# Designing a minibinder for a pyridoxamine 5'-phosphate oxidase domain protein

An arginine on a target loop, surrounded by tyrosines and other basic side chains, marks this binding site. The target is a pyridoxamine 5'-phosphate oxidase N-terminal domain-containing protein from the Terrabacteria group, and its partner is a 94-residue helical minibinder. All structures and outcomes here are computed, not measured.

Target: MTTAEDTGTLAIPGSHLDLLTRPICGVFTTLLPDGQPQSSLVWIDHDGTFARVNTTLDRRKGRNLLRNPKVSLLVVDPDNTGRFIQVRGDAELVTDAAVEHLDELTRAYTDHPAYYGFVYPADQQGREQRVICRIHARRITLDAIHA

Starting binder: SEKEAKKQMKEILKFVKENSGVDLEDEVKLVFDNKFPPDLADRAFSKLEDTLDKLLEEKPELAEEIKKQQDLLAEVEAQFALMGMEESAKKAKQ

Computed backbone of the complex, before any changes:
Amino acid sequence: MTTAEDTGTLAIPGSHLDLLTRPICGVFTTLLPDGQPQSSLVWIDHDGTFARVNTTLDRRKGRNLLRNPKVSLLVVDPDNTGRFIQVRGDAELVTDAAVEHLDELTRAYTDHPAYYGFVYPADQQGREQRVICRIHARRITLDAIHA
Amino acid sequence: SEKEAKKQMKEILKFVKENSGVDLEDEVKLVFDNKFPPDLADRAFSKLEDTLDKLLEEKPELAEEIKKQQDLLAEVEAQFALMGMEESAKKAKQ
Repeated sequence: MTTAEDTGTLAIPGSHLDLLTRPICGVFTTLLPDGQPQSSLVWIDHDGTFARVNTTLDRRKGRNLLRNPKVSLLVVDPDNTGRFIQVRGDAELVTDAAVEHLDELTRAYTDHPAYYGFVYPADQQGREQRVICRIHARRITLDAIHA
Repeated sequence: SEKEAKKQMKEILKFVKENSGVDLEDEVKLVFDNKFPPDLADRAFSKLEDTLDKLLEEKPELAEEIKKQQDLLAEVEAQFALMGMEESAKKAKQ
């Protein structure tokens, strides 16, 4: 017996969904081989079900995710540093449409229409393997319960 | 402190080039020129960290200097992250 709840993710509370749909950089944490957390700043979005990050498989965070899917994503409201959301869960690595997702992030976070050829040289496309990190939310922590 | 981050990064780049032959000056220049996109910065930092880790393994006699560079790189990464967050905040308010 498998339901959508068995394969799904926790819903993002409506009070904080904007922190995952606005172009606000997040802090994304993966686990190094020795178990130490490694944090990096990332562009993020939300596709209606999953918070998403884009990276390449050959970087530290990509290598970490191939070994261990456990992640944390923290997004702080740039207009109110006491307001934040932390999503902890498991990353699913998706290669389909990964460059298109990167272009979508680029348009949301910059004035450029695409990543390759505007942010990074066009001839580098294809020399790194892009992936979407879909975050299956298992635990969500918000700022204060007294909002 | 973009000026300070640039100075610190030049120190790291010089150390890495002199001791490993890896030259990431152009990659880092792209980060500055594009106003610190996180993905671009992370590419450069991942390469630098991998190189310093490899140097630590290959040249244990330089361990103290290598660890100093690893600490400096972490400080520069924090500064790049702040500048990238500032740039993102401008876009988020449009």

Each round mutates the working design, the best binder so far.

## Round 1: D39→N, R43→E, K47→I, A81→M

Q: How does this variant fare against the working design?

A: It is predicted to fare far worse. Binder D39 forms salt bridges with target R59 and R130 and a hydrogen bond with target Y115, none of which neutral asparagine keeps. Binder E43 pairs with target R130 but lies near the like-charged target E128.

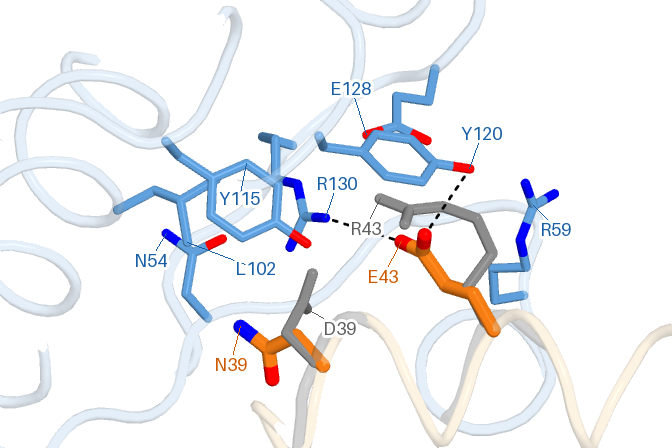
R43→E and D39→N, with old side chains gray, new ones orange, and target residues including R59, E128 and R130 blue. The close-ups each come from a single predicted structure, whose polar contacts are dashed; some don't hold up in repeat predictions, and the text doesn't count them.

## Round 2: D39→L, K47→V

Q: Is this variant worse at binding?

A: Yes, far worse in prediction, and it cannot be placed reliably. Leucine offers the target's arginines no charge, which probably matters more than changing the peripheral binder K47.

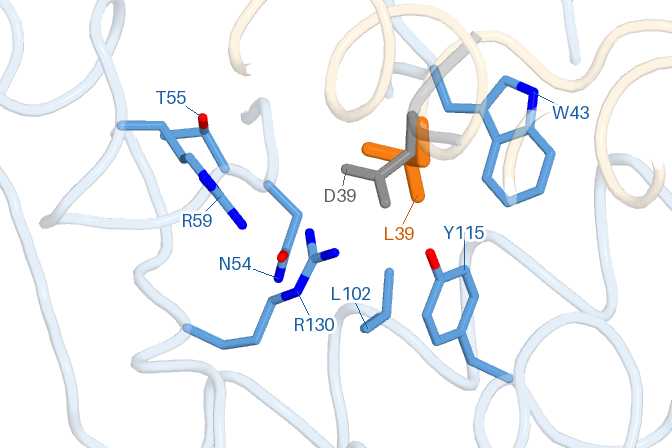
D39→L with target R59, Y115 and R130.

## Round 3: D39→N, D42→L, E49→Q, K93→H

Q: What do these mutations do to binding?

A: Predicted binding becomes much weaker, with no dependable pose. Every replaced residue forms salt bridges, including binder D42 with target R59 and K61, so lost charge pairing is a likely cause.

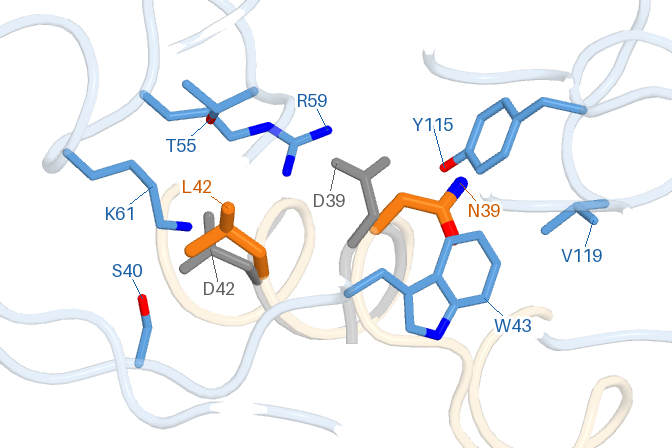
D39→N and D42→L, laid onto the earlier design's pose, with target R59 and K61.

## Round 4: E27→Q, F45→L, E49→M, K91→L

Q: Is this variant a stronger binder?

A: No, it is expected to bind about as well, and is not kept. Binder M49 and L91 still rest against target R60 and Y109, respectively. The former salt bridges to target R60 and D111 seem dispensable in this combination.

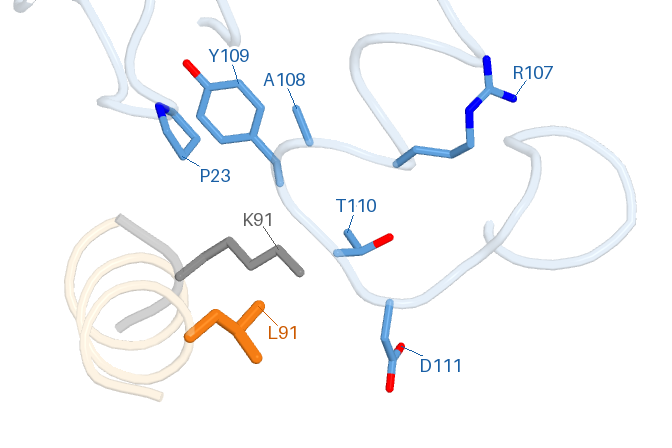
K91→L with target Y109 and D111.

## Round 5: R43→E, L73→P, M85→A, E86→D

Q: Do these mutations weaken the interaction?

A: Yes, the modelled interaction weakens greatly, and its geometry is uncertain. Reversing binder R43's charge may repel target E128, shortening binder M85 may uncover target L41, and proline may disrupt the binder's fourth helix.

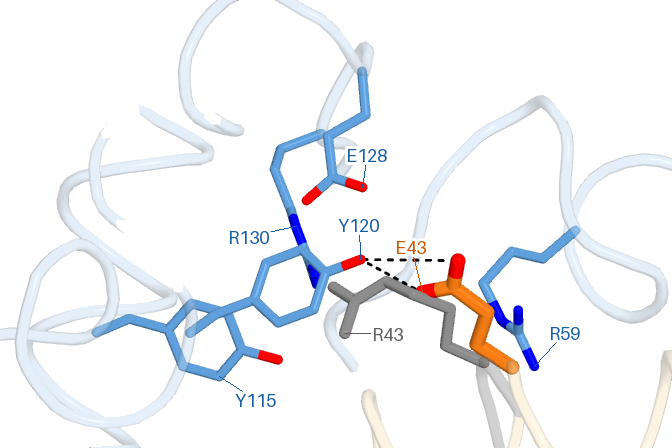
R43→E with target Y115, Y120 and E128.

## Round 6: D42→M, E77→Q

Q: How does this pair compare with the working design?

A: It is predicted to fare worse. Methionine cannot replace binder D42's salt bridges to target R59 and K61, and farther along the third helix, binder E49 and D50 lose theirs. Binder position 77 makes no lasting target contact, so D42→M is the likelier cause.

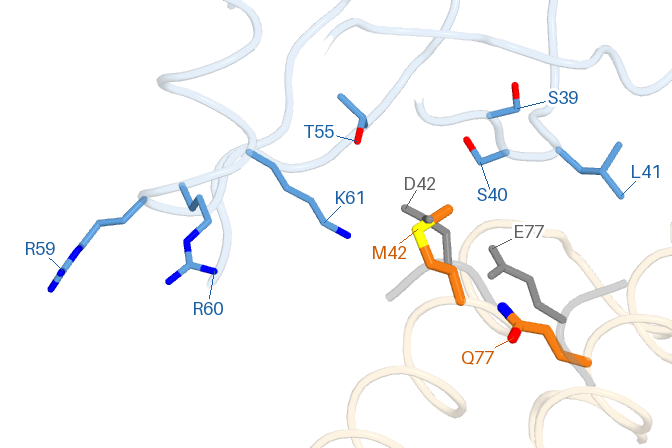
D42→M and E77→Q with target R59, R60 and K61.

## Round 7: I12→V, P37→N

Q: Does this variant bind worse than the working design?

A: No, it is predicted to bind better, and both mutations carry forward. In the binder's loop, N37 stays against target W43 but leaves target V119, which binder L40 now meets. Binder V12 is off the interface. Some packing is lost elsewhere, so the contacts do not clearly explain the gain.

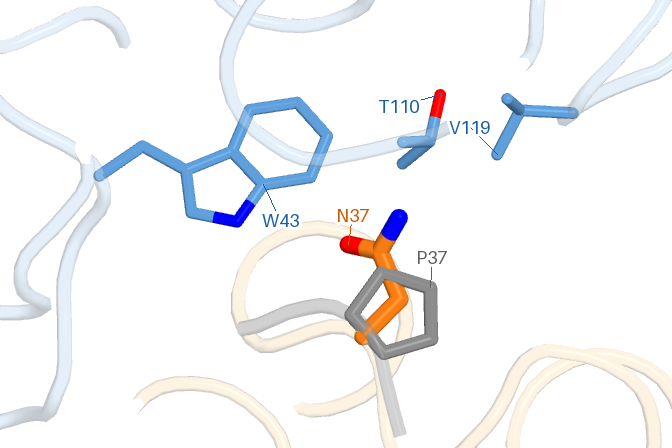
P37→N with target W43 and V119.

## Round 8: N34→V, D39→S

Q: What consequence does this pair have for binding?

A: Computed binding becomes far weaker, without a trustworthy pose. Binder N34 only grazes the target, so suspicion falls on serine, which is shorter than aspartate and uncharged.

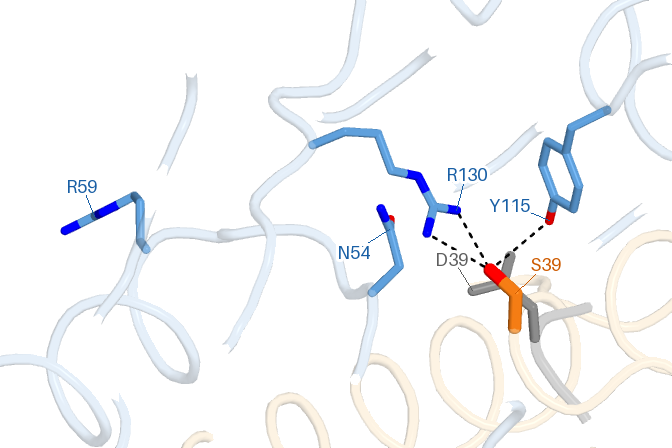
D39→S with target R59, Y115 and R130.

## Round 9: L30→E, P38→K, D39→N, R43→K

Q: Does this set make a stronger binder?

A: No, a much weaker one is predicted, and its placement is unclear. Besides losing D39's charge, the binder gains charges where L30 meets target Y120 and P38 meets target L41 and W43, probably a poor match for those surfaces.

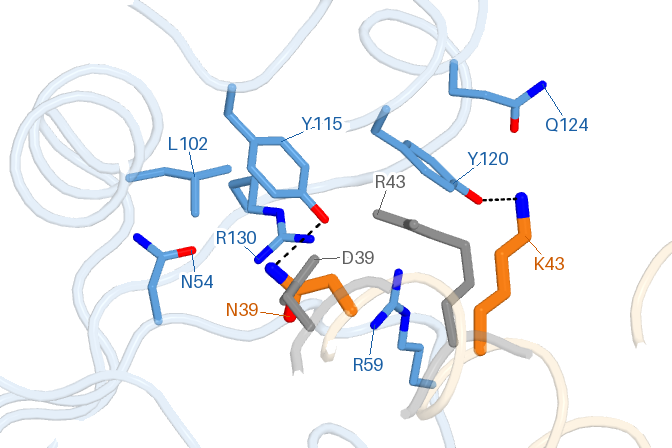
D39→N and R43→K with target R59, Y120 and R130.

## Round 10: D39→G, E49→P, D50→N, A92→G

Q: Does this combination weaken the interaction?

A: Yes, severely in prediction, and no convincing pose emerges. The acids facing target R59, R60, R63 and R130 are depleted, and glycine and proline may destabilize the binder's third helix.

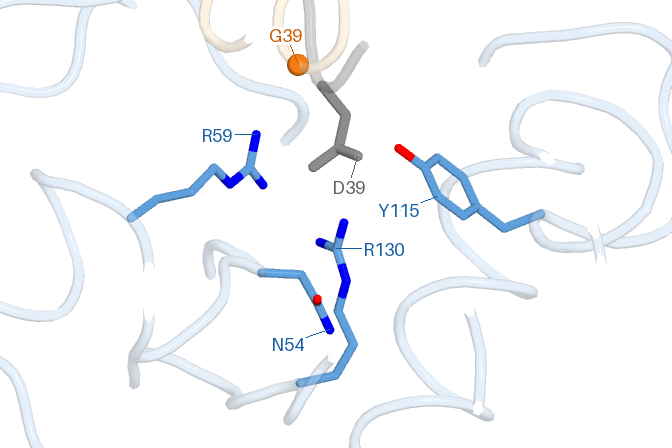
D39→G with target R59, Y115 and R130.

## Round 11: N34→L, R43→H

Q: How does this variant fare?

A: It is predicted to fare far worse. Binder H43 hydrogen-bonds to target Y120 but lacks arginine's links to target E128 and Y115, perhaps for want of reach and charge. Binder E27 also loses target Y120, and new packing between binder L34 and target V119 does not compensate.

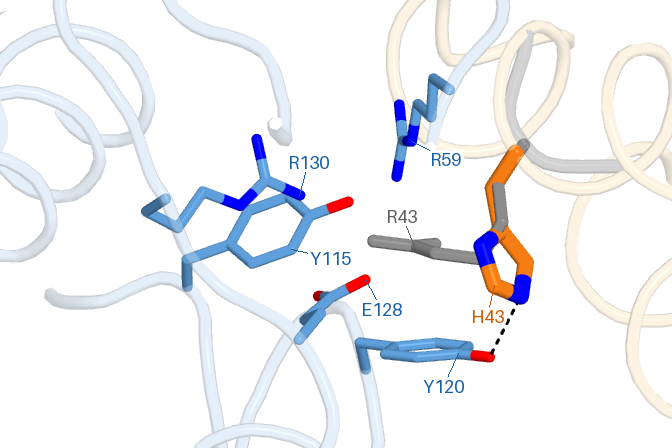
R43→H with target Y115, Y120 and E128.

## Round 12: P38→H, K93→P

Q: Is this variant worse at binding?

A: Yes, it is computed to be far worse. Binder H38 contacts target C25 in place of W43, and binder S88 loses its hold on C25, possibly through crowding. Proline at binder position 93 also gives up the salt bridge to target D79.

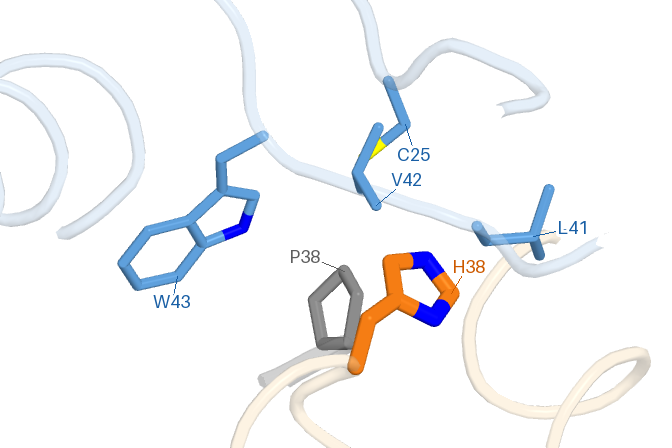
P38→H with target C25, L41 and W43.

## Round 13: R43→E, E49→Q, D50→R, G84→E

Q: What happens to binding with these mutations?

A: Predicted binding becomes much weaker. Binder E43 sits near target E128, and binder R50 near target R63, so salt bridges give way to probable repulsion.

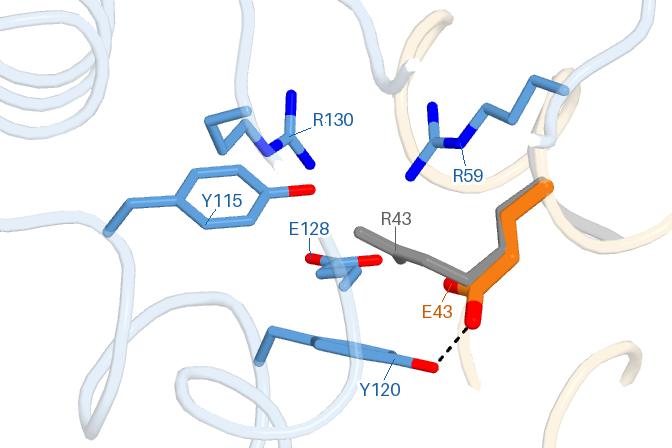
R43→E with target R59, E128 and R130.

## Round 14: R43→Q, K91→M

Q: Is this variant a stronger binder?

A: No, it is expected to be far weaker. Binder Q43 hydrogen-bonds to target R59 and Y120 but loses target E128, while binder M91 only brushes target Y109 and D111. Round 4 tolerates an uncharged residue at 91, which points toward R43→Q.

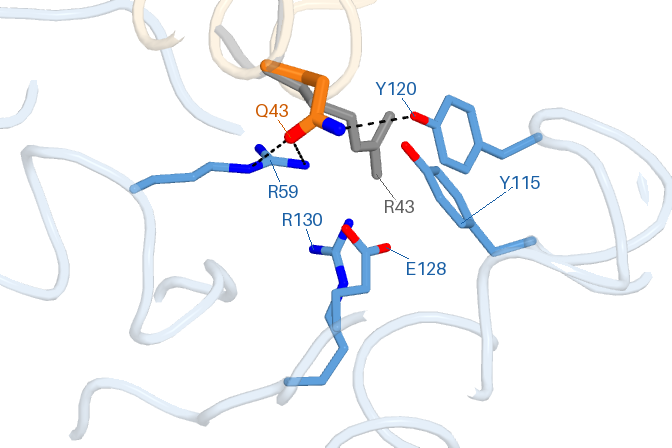
R43→Q with target R59, Y120 and E128.

## Round 15: F32→Y, L48→A, K91→R, K93→R

Q: Do these mutations weaken the interaction?

A: No, the predicted interaction tightens, and all four join the working design. On the binder's fourth helix, R91 keeps the salt bridge to target D111 and adds hydrogen bonds to the backbone of target R107, A108 and T110. Binder R93 still pairs with target D79, while binder Y32 and A48 lie off the interface. Arginine's broad hydrogen-bonding tip plausibly helps, though no mutation is tested alone.

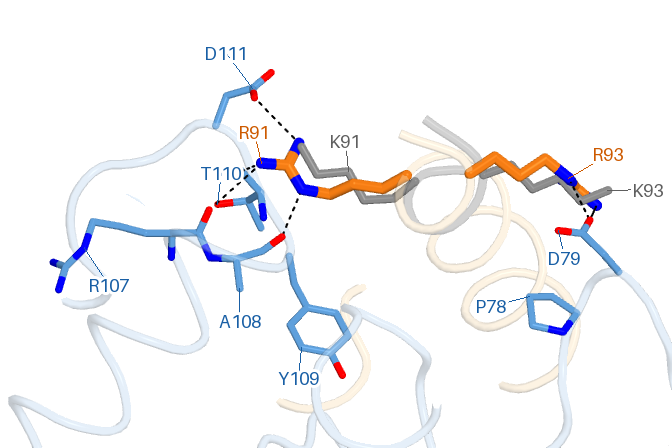
K91→R and K93→R with target D79, R107, A108, T110 and D111.

## Round 16: D39→A, R93→Y

Q: How does this pair compare with the working design?

A: It is predicted to fare far worse, with no reliable placement. Neither replacement can sustain the original salt bridges: binder D39's with target R59 and R130, or binder R93's with target D79.

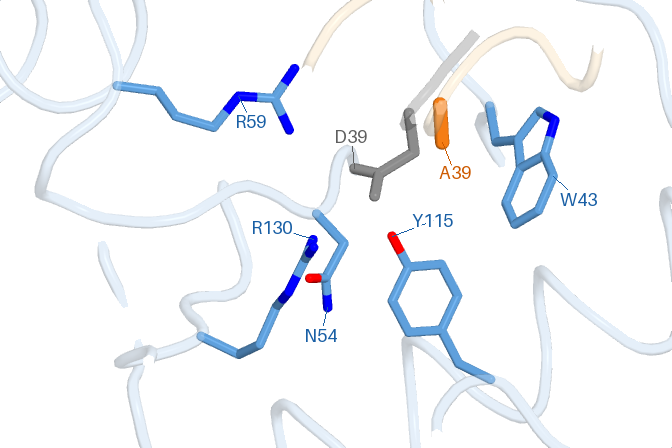
D39→A with target R59, Y115 and R130.

## Round 17: N34→F, N37→L, S88→L, R91→Y

Q: Is this variant worse at binding?

A: Yes, modelled binding is worse. Binder F34 and L37 add packing around target V119, but binder L88 loses the hydrogen bond to target C25, and binder Y91 loses the bridge to target D111 and some backbone bonds. The extra packing apparently cannot repay those losses.

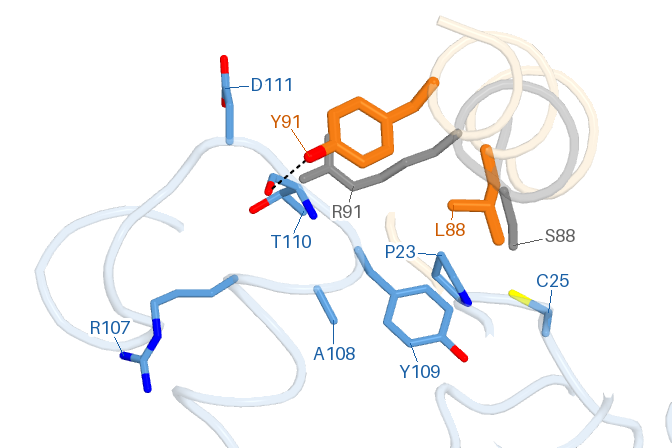
R91→Y and S88→L with target C25, Y109 and D111.

## What this target wants

The best design comes from round 15 and carries I12→V, F32→Y, P37→N, L48→A, K91→R and K93→R.

Final binder: SEKEAKKQMKEVLKFVKENSGVDLEDEVKLVYDNKFNPDLADRAFSKAEDTLDKLLEEKPELAEEIKKQQDLLAEVEAQFALMGMEESAKRARQ

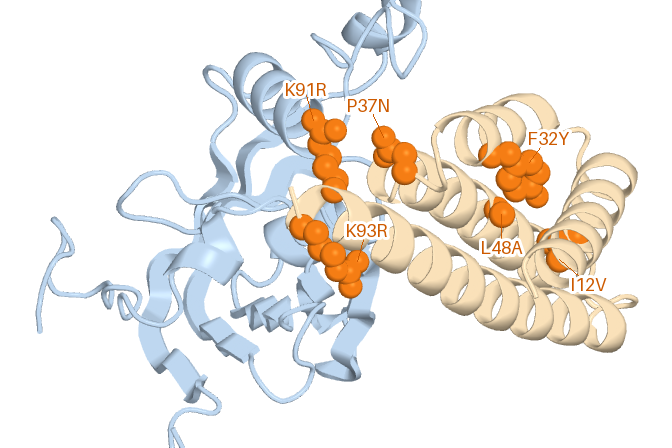
The final complex, target pale blue and binder pale orange, with side chains that differ from the start as orange spheres.

The predictions favor an acidic third helix on the binder: D39 facing target R59, R130 and Y115, D42 facing target R59 and K61, and D50 facing target R60 and R63. Binder E49 appears more tolerant. At binder position 43 they favor arginine, which reaches target E128, Y115 and Y120 despite nearby positive charges.

They also favor compact binder P38 against target L41 and W43, and leucines at binder positions 30 and 40 against target Y120. On the binder's fourth helix, they favor serine at 88 for target C25's backbone and arginines at 91 and 93 for target D111 and D79.

Because mutations always come in groups, these assignments are inferences. The clearest things to avoid are replacing binder D39 or R43, since every such variant is predicted far worse, followed by enlarging P38, introducing helical prolines, and stripping acids from the face that meets the target's basic patch.